Side-chain substitutions in an antibody Fv designed against a phage protein

The target is a phage protein: MKYYHVTPVKNMVAIQKDGLKPETFLAENIELARAFAVLYGWSPYALFEVNISSNAVVISDDHNEEYFKALLKTDSAKCYMTFNDIAKENLTLLGVWEFDRP

The starting Fv, with VH and VL each numbered sequentially, is: VH: QVHLQQSGAELMKPGASVKISCKASGYTFTSYYMEWVKQRPGHGLEWIGDIDPGDGKINYNENFKGKATFTADSSSNTAYMQLSSLTSEDSAVYYCARTGFRPLRLFDYWGQGTLVTVSA VL: DIVMTQSPSSLTVTAGEKVTMSCKSSQSLLSGLFNTNLLTWYQQIPGQPPKLLIYWESNRDSGVPDRFTGSGSGTDFTLTINSVQAEDLAVYYCQNSLARPSTFGAGTKLELK

Predicted starting complex, target first:
Amino acid sequence: MKYYHVTPVKNMVAIQKDGLKPETFLAENIELARAFAVLYGWSPYALFEVNISSNAVVISDDHNEEYFKALLKTDSAKCYMTFNDIAKENLTLLGVWEFDRP
Amino acid sequence: QVHLQQSGAELMKPGASVKISCKASGYTFTSYYMEWVKQRPGHGLEWIGDIDPGDGKINYNENFKGKATFTADSSSNTAYMQLSSLTSEDSAVYYCARTGFRPLRLFDYWGQGTLVTVSA
Amino acid sequence: DIVMTQSPSSLTVTAGEKVTMSCKSSQSLLSGLFNTNLLTWYQQIPGQPPKLLIYWESNRDSGVPDRFTGSGSGTDFTLTINSVQAEDLAVYYCQNSLARPSTFGAGTKLELK
């Protein structure tokens, strides 16, 4: 299964080297992950695709899905929490982005 | 079940300092900002500031810089606010509150409040 | 700072009446990135802490009865209680959820005759 994680760029190298810690919060899709980066004001931010078994995560409502469904105007905004460390081999850096204004 | 338990009422003299605690349970303490809010009788709600217990980042309302100091202890899931150099203007109920999730500026759970009375 | 202005300061109504109260912000609360007004309403029952009522202008928090309706645009927001009940006696606060500092209105007190 593919999940998504965003972080300030300053954390990118450590994550690429050491992977993700247990209890890491993952988004179901890129749009939700990006919303977290926007709301935190993380610019630039790094976006990771996380490829792990669905048995390695549990659904989390810590973000309160309804707040994000309403914010993004969508019918799904699910997040997950990991049980264990996520090895760097399961991570793919999709890129680094900024919030550029017109 | 999310719960925020604040320390009890305080009767203080002018010039003293007071430290209010807010013990969190039922959620991951380091994943949410803790907010502090002042309410005086006949006055509305006034945001004092917040702390991220995960990385220690603090944001103060400019009006409370030098008045309020935030700390958090992740080992006890407790946030603290210290108010210094107390005056009668500091007599209020003080709330801790949790954000709905990091960076959302809505306060979805509140402590029961701590009454601070500063007698002249 | 974004100034939040609520009116009226108090309302006295009969049970079952429809009530509306106003909240105005000194700046637009519309998030251009989400196209969503980041305005929150709280209910404070006497002797209790504030409780989340409406988020993002119009979305009821879990367990909030559907008689509560939030609406508005940009800088002008309204909370409506379609048929006031005794348990609705409270002070209602609006909050800027767009930016720090998290500013609040002065509140509207709802009383029953």
């Amino acid at each position: 299964m593919k999940y998504y994680h965003v972080t300030p760029v300053k954390n990118m190298v450590a994550i690429q080297k050491d992977g993700l810690k247990p209890e890491t919060f993952l988004a179901e899709n890129i749009e939700l992950a990006r919303a977290f980066a926007v709301l935190y004001g993380w610019s630039p931010y790094a976006l990771f695709e996380v490829n792990i078994s669905s048995n390695a995560v549990v659904i989390s409502d810590d973000h309160n899905e309804e707040y994000f469904k309403a914010l993004l105007k969508t019918d799904s905004a699910k997040c997950y929490m990991t049980f264990n460390d996520i090895a760097k081999e399961n991570l793919t850096l999709l890129g680094v982005w900024e919030f550029d204004r017109p | 079940q999310v719960h925020l338990q604040q320390s009890g009422a305080e009767l203080m003299k002018p010039g003293a300092s007071v430290k209010i605690s807010c013990k969190a349970s039922g959620y991951t303490f380091t994943s949410y900002y803790m907010e502090w809010v002042k309410q005086r009788p006949g006055h509305g709600l006034e945001w004092i500031g917040d702390i991220d217990p995960g990385d220690g980042k603090i944001n103060y309302n400019e009006n409370f810089k030098g008045k309020a100091t935030f700390t958090a202890d992740s080992s006890s899931n407790t946030a603290y606010m210290q108010l210094s150099s107390l005056t009668s203007e500091d007599s209020a109920v003080y709330y801790c509150a949790r954000t709905g999730f990091r960076p959302l500026r809505l306060f979805d759970y509140w402590g029961q409040g701590t009454l601070v009375t500063v007698s002249a | 700072d974004i100034v939040m202005t609520q009116s009226p300061s108090s309302l006295t109504v009969t049970a079952g009446e429809k009530v509306t109260m106003s909240c105005k912000s000194s700046q637009s609360l519309l998030s251009g990135l989400f196209n969503t007004n980041l305005l929150t309403w709280y209910q404070q029952i006497p002797g209790q802490p504030p409780k989340l009522l409406i988020y993002w202008e119009s979305n009821r928090d879990s367990g909030v009865p559907d008689r509560f309706t939030g609406s508005g645009s940009g800088t002008d927001f309204t909370l409506t209680i379609n048929s006031v009940q005794a348990e609705d006696l409270a002070v209602y606060y609006c909050q800027n959820s767009l930016a720090r500092p998290s500013t609040f209105g002065a509140g509207t007190k709802l009383e029953l005759k």

All structures here are computed, and every effect on binding is a prediction drawn from them rather than a measurement.

The first variant carries VH Leu104Phe in CDR-H3, where the leucine rests against target Leu39, Tyr67 and Phe68. With this substitution included, the binder is predicted to track the starting design closely. A larger hydrophobe may be tolerated, but the variant cannot be placed reliably on the target. The starting design remains the parent sequence.

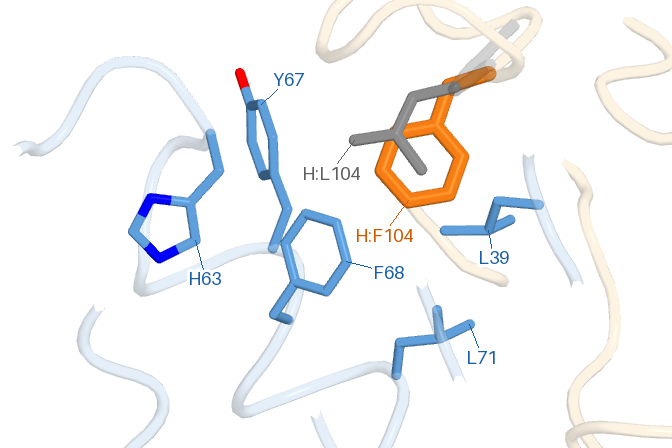
VH Leu104Phe, with the old side chain gray, the new one orange, and target Leu39, His63, Tyr67, Phe68 and Leu71 blue. In every panel, a dashed line is a polar contact in that particular model; the text follows the consensus of the predictions, so the two can differ.

VL Leu33Tyr alters a CDR-L1 leucine that touches target Val38. Predicted binding goes up sharply, and this variant becomes the parent sequence. The tyrosine still meets Val38, perhaps covering that helical surface more fully. Elsewhere, VH Tyr32 and VH Phe101 gain hydrogen bonds to target Asn64 as other contacts lapse, so the benefit may not be purely local.

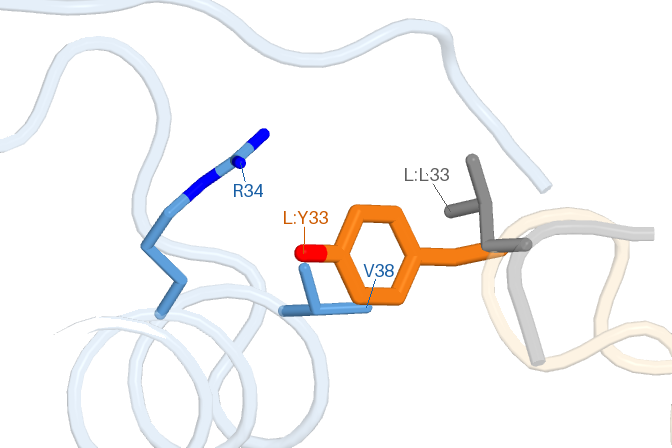
VL Leu33Tyr beside target Arg34 and Val38.

VH Asp108Gly is paired with VL Asn59Glu. The CDR-H3 aspartate lies against target Tyr67, and the CDR-L2 asparagine grazes target Ala70. Predicted affinity after these substitutions is greatly reduced, and neither is kept. No dependable binding geometry emerges; glycine may remove support for Tyr67 or loosen the loop, but the glutamate could also contribute.

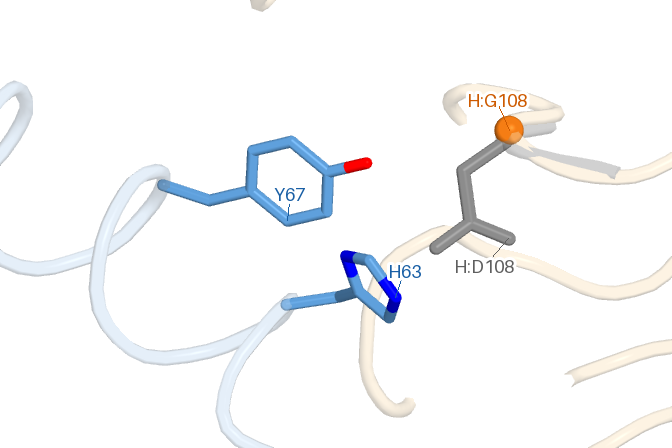
VH Asp108Gly, laid onto the parent pose, near target His63 and Tyr67.

The next variant combines VH Leu104Val with VL Phe34Val. The leucine contacts target Tyr67 and Phe68, while the CDR-L1 phenylalanine sits among target Ala35, Val38, Leu39, Leu71 and Leu72. For this pair, the prediction is much looser binding, and the parent sequence stands. The pose is uncertain, but valine is plausibly too short to reach these hydrophobic surfaces.

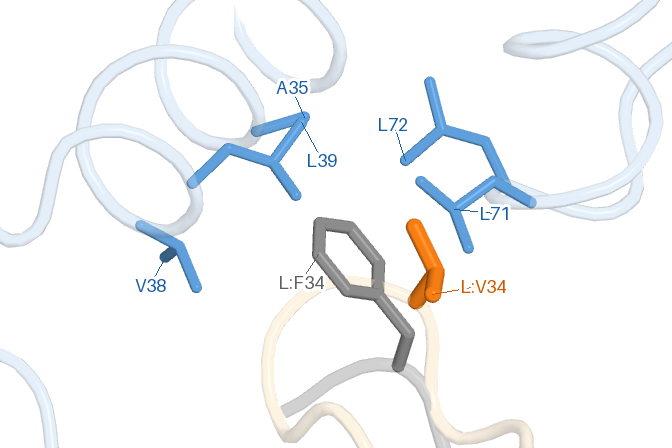
VL Phe34Val, laid onto the parent pose, among target Ala35, Val38, Leu39, Leu71 and Leu72.

VH Leu104His and VL Asn59Asp replace the leucine beside target Tyr67 and Phe68 and the asparagine at the edge of target Ala70. The sequence containing both is expected to bind far more loosely and is set aside. With no reliable placement, one can only suspect that a polar ring or an added charge suits these largely nonpolar partners poorly.

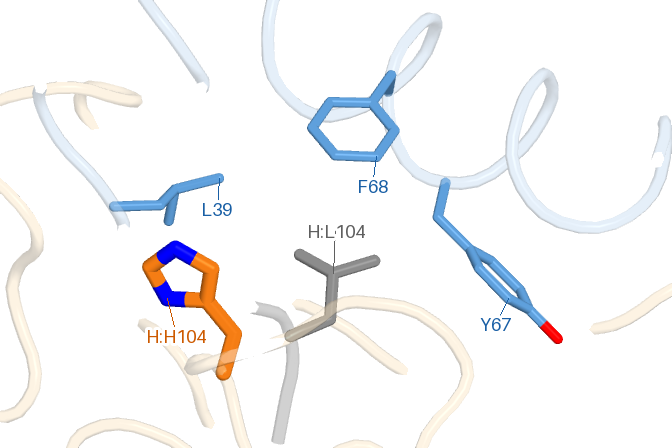
VH Leu104His, laid onto the parent pose, near target Leu39, Tyr67 and Phe68.

VH Phe101Tyr accompanies VL Phe34Ile. The CDR-H3 ring touches target Phe25, Phe36, Asn64 and Phe68, and the VL ring spans the helices bearing target Val38 and Leu71. Together the substitutions greatly weaken modelled binding and are dropped. The geometry is unresolved; burial of a hydroxyl and loss of a broad aromatic face are both possible costs.

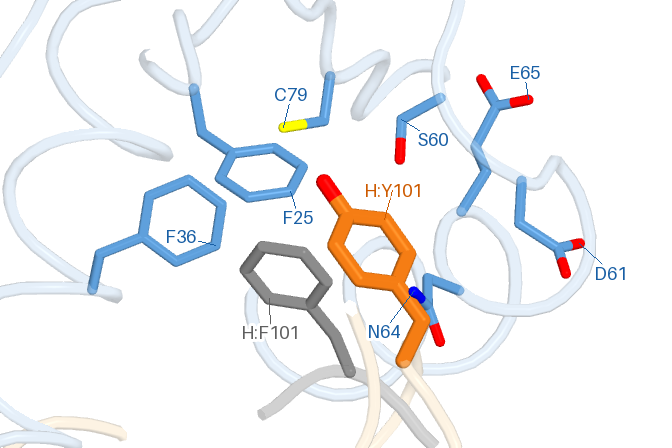
VH Phe101Tyr, laid onto the parent pose, with target residues including Phe25, Phe36 and Asn64.

VH Leu104Tyr changes the neighbor of target Tyr67 and Phe68, while VL Thr36Ala replaces a CDR-L1 threonine that touches target Leu71 and hydrogen-bonds to Lys73. As long as both are included, the binder is predicted to fall far below the parent sequence, which is retained. No trustworthy pose results. Since phenylalanine appears tolerated at VH 104, the added hydroxyl or the missing threonine seems a likelier cause than ring size.

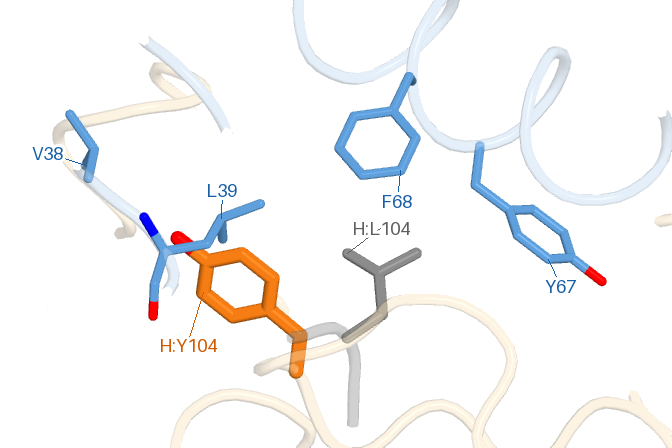
VH Leu104Tyr, laid onto the parent pose, near target Val38, Leu39, Tyr67 and Phe68.

VH Gly100Arg is combined with VL Phe34Ile. The CDR-H3 glycine lightly brushes target Asn64 and Tyr67, and the phenylalanine occupies the hydrophobic patch around target Leu39 and Leu71. Computed binding goes down steeply, without a settled pose, and the pair is discarded. Arginine may crowd the interface, although the recurring losses also cast suspicion on replacing VL Phe34.

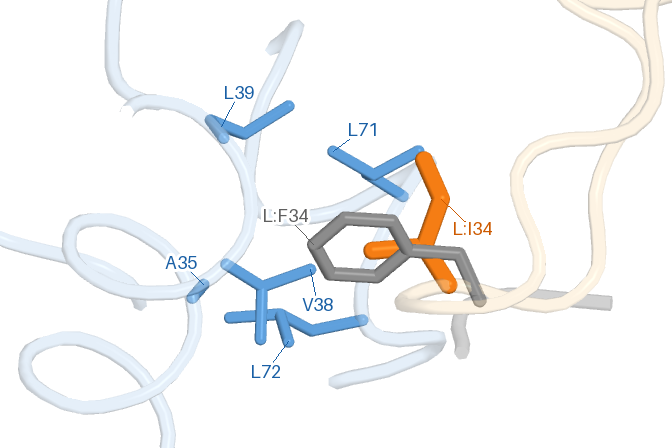
VL Phe34Ile, laid onto the parent pose, among target Ala35, Val38, Leu39, Leu71 and Leu72.

VL Trp56Met replaces a CDR-L2 tryptophan that covers target Ala70 and Leu71 and hydrogen-bonds to the backbone of Tyr67. Predicted affinity after the substitution is reduced, so tryptophan stays. Methionine touches all of these residues but cannot donate the hydrogen bond. That loss, along with the loss of a rigid ring, probably matters, though contacts also shift elsewhere.

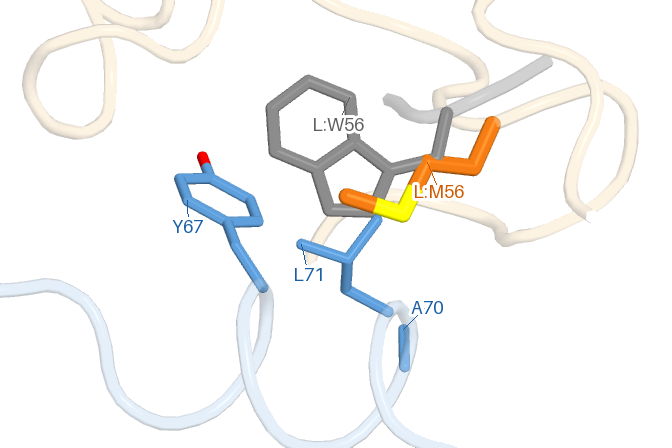
VL Trp56Met beside target Tyr67, Ala70 and Leu71.

VH Pro103Val comes with VL Ser31Phe. The CDR-H3 proline lies against target Leu39 and Tyr40, whereas the CDR-L1 serine has no lasting target contact. For this variant, tighter binding is predicted, and both substitutions enter the parent sequence. Valine keeps the proline's partners, and phenylalanine reaches target Val38, Leu39 and Pro102. The wider hydrophobic contact is a likely explanation, but altered CDR-H3 flexibility may share the credit.

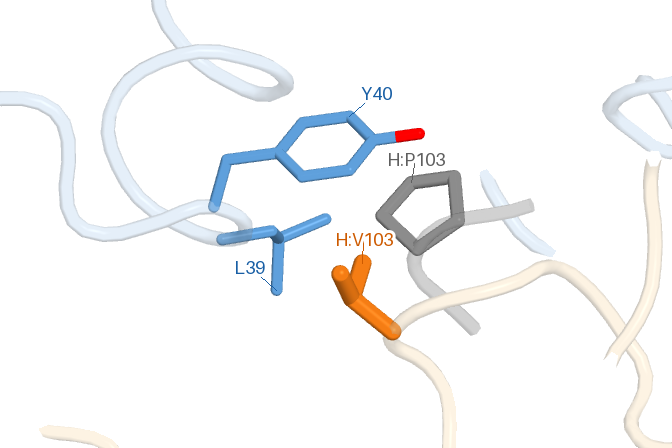
VH Pro103Val beside target Leu39 and Tyr40.

VH Arg102Lys in CDR-H3 and VL Leu38Met in CDR-L1 alter residues that only skim target Tyr40 and Leu71, respectively. The sequence containing them is predicted to bind more tightly and becomes the parent sequence. Lysine remains marginal, while methionine settles against Leu71. Its flexible, unbranched chain may fit there better, although the two effects are not separated.

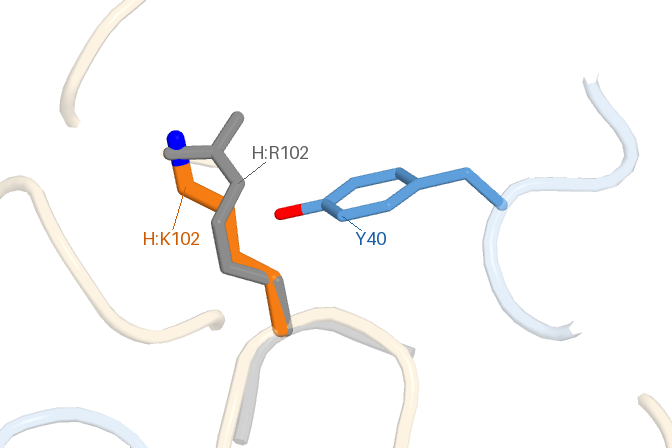
VH Arg102Lys beside target Tyr40.

VL Ala99Ser changes a CDR-L3 residue with no persistent target contact. The substitution leaves predicted binding about as it is and is not carried forward. Serine likewise finds no partner, which presumably explains the indifference, despite some rearranged contacts elsewhere in VL.

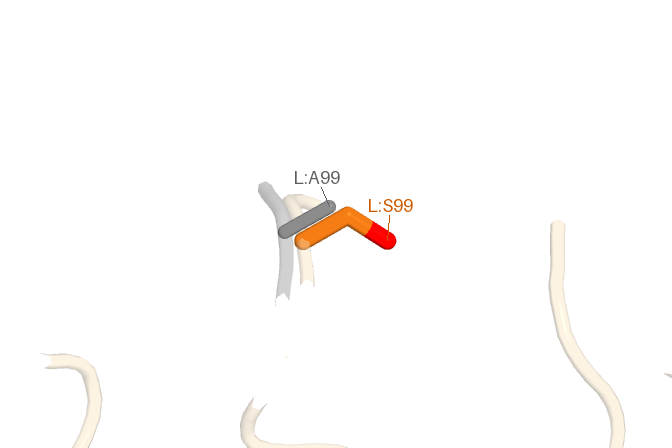
VL Ala99Ser, with no target residue near enough to be drawn.

VH Ser31Arg in CDR-H1 is paired with the reversion VL Phe31Ser. The serine hydrogen-bonds to target Asp62, and the phenylalanine touches target Val38, Leu39 and Pro102. With both included, the binder is expected to underperform the parent sequence, which stands. Arginine forms a salt bridge with Asp62 and reaches target Met81 and the Glu23 backbone, but the contacts at VL 31 vanish. The new polar interactions apparently do not repay the lost hydrophobic cover.

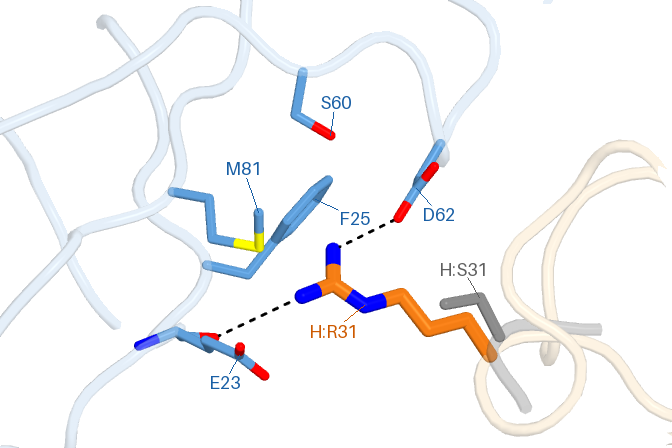
VH Ser31Arg with target residues including Glu23, Asp62 and Met81.

VL Tyr33Asp and VL Tyr55Glu replace a tyrosine on target Val38 and a framework tyrosine on target Tyr67 and Ala70. Modelled binding goes down sharply, and both tyrosines are retained. The aspartate forms a salt bridge with target Arg34 but leaves Val38, the glutamate keeps only Tyr67, and the pose shifts. Carboxylates seem poor replacements for rings on these helical surfaces.

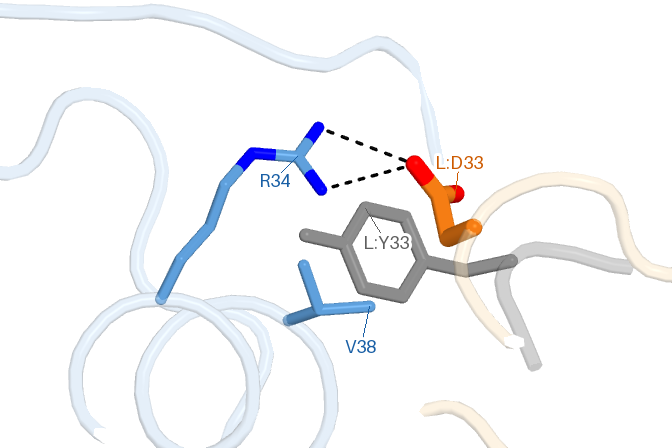
VL Tyr33Asp beside target Arg34 and Val38.

VH Gly100Lys and VH Lys102Leu both fall in CDR-H3. The glycine grazes target Asp62, His63, Asn64 and Tyr67, and the original lysine grazes target Tyr40. Predicted affinity after the pair is reduced, and neither is adopted. The new lysine forms a salt bridge with Asp62, and the leucine meets Tyr40 while its backbone hydrogen-bonds to that of target Leu39. However, VH Phe101 loses target Asp62 and His63, and VH Val103 loses Tyr40, suggesting that the loop pays for its new contacts by rearranging.

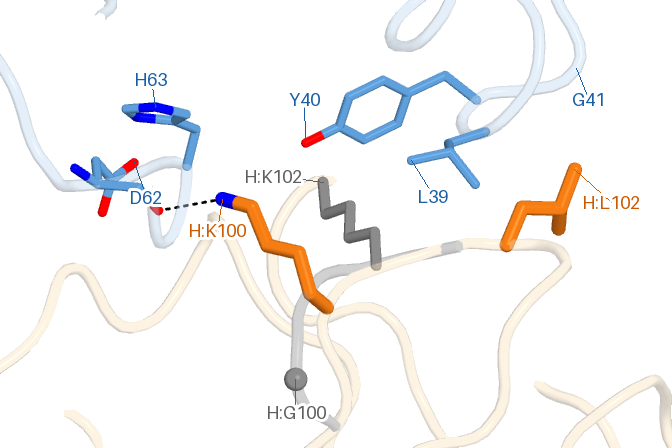
VH Gly100Lys and VH Lys102Leu, with the parent laid onto the new pose, near target Leu39, Tyr40, Asp62 and His63.

VH Ser31Asn accompanies VL Phe34Tyr. The serine hydrogen-bonds to target Asp62; the phenylalanine fills the patch around target Leu39 and Leu71, with its backbone bonded to target Lys73. For this pair, looser binding is predicted, and the parent sequence is unchanged. Asparagine preserves the Asp62 bond. Tyrosine gains a hydrogen bond to the backbone of target Ala35 but loses Leu39 and Lys73, and VL Thr36 also releases Lys73. Accommodating the hydroxyl may displace CDR-L1.

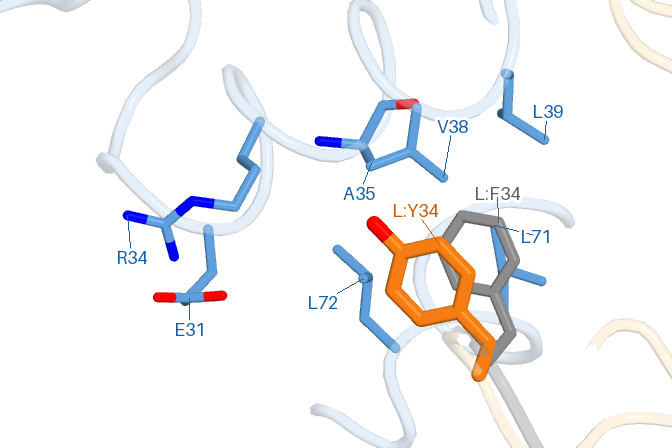
VL Phe34Tyr with target residues including Ala35, Val38, Leu39, Leu71 and Leu72.

The best design overall carries VH Arg102Lys and Pro103Val with VL Ser31Phe, Leu33Tyr and Leu38Met. It is predicted to bind far better than the starting design, with moderate confidence in the modelled interface. Its sequence is: VH: QVHLQQSGAELMKPGASVKISCKASGYTFTSYYMEWVKQRPGHGLEWIGDIDPGDGKINYNENFKGKATFTADSSSNTAYMQLSSLTSEDSAVYYCARTGFKVLRLFDYWGQGTLVTVSA VL: DIVMTQSPSSLTVTAGEKVTMSCKSSQSLLFGYFNTNMLTWYQQIPGQPPKLLIYWESNRDSGVPDRFTGSGSGTDFTLTINSVQAEDLAVYYCQNSLARPSTFGAGTKLELK

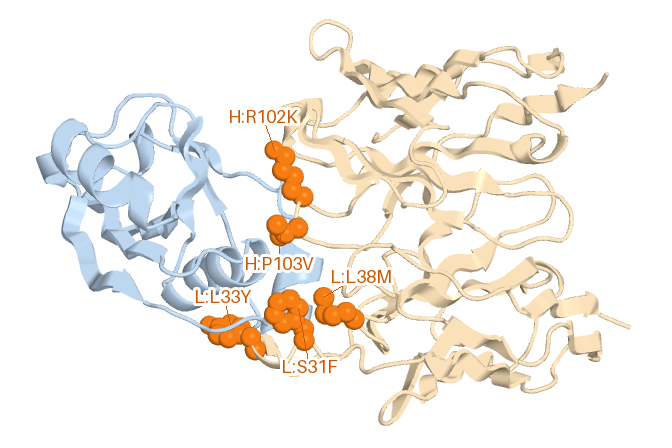
The final complex, with the target pale blue, the binder pale orange, and side chains that differ from the start as orange spheres.

The predictions favor broad hydrophobic coverage of the target's helices, especially Val38, Leu39, Tyr67, Phe68 and Leu71. In VL, this means aromatic residues at 31, 33, 34, 55 and 56, supported by Thr36 and Met38; only the preferences for Tyr33 and Trp56 rest on single substitutions. In VH, the favored arrangement has Phe101, nonpolar residues at 103, 104 and 106, and glycine at 100, while Ser31 and Tyr32 hydrogen-bond to target Asp62 and VH Asp108 to target Tyr67. On evidence mostly from paired substitutions, the predictions disfavor shrinking the central hydrophobic side chains, adding hydroxyls or other polar groups at VH 101, VH 104 or VL 34, and trading aromatic contact for a salt bridge.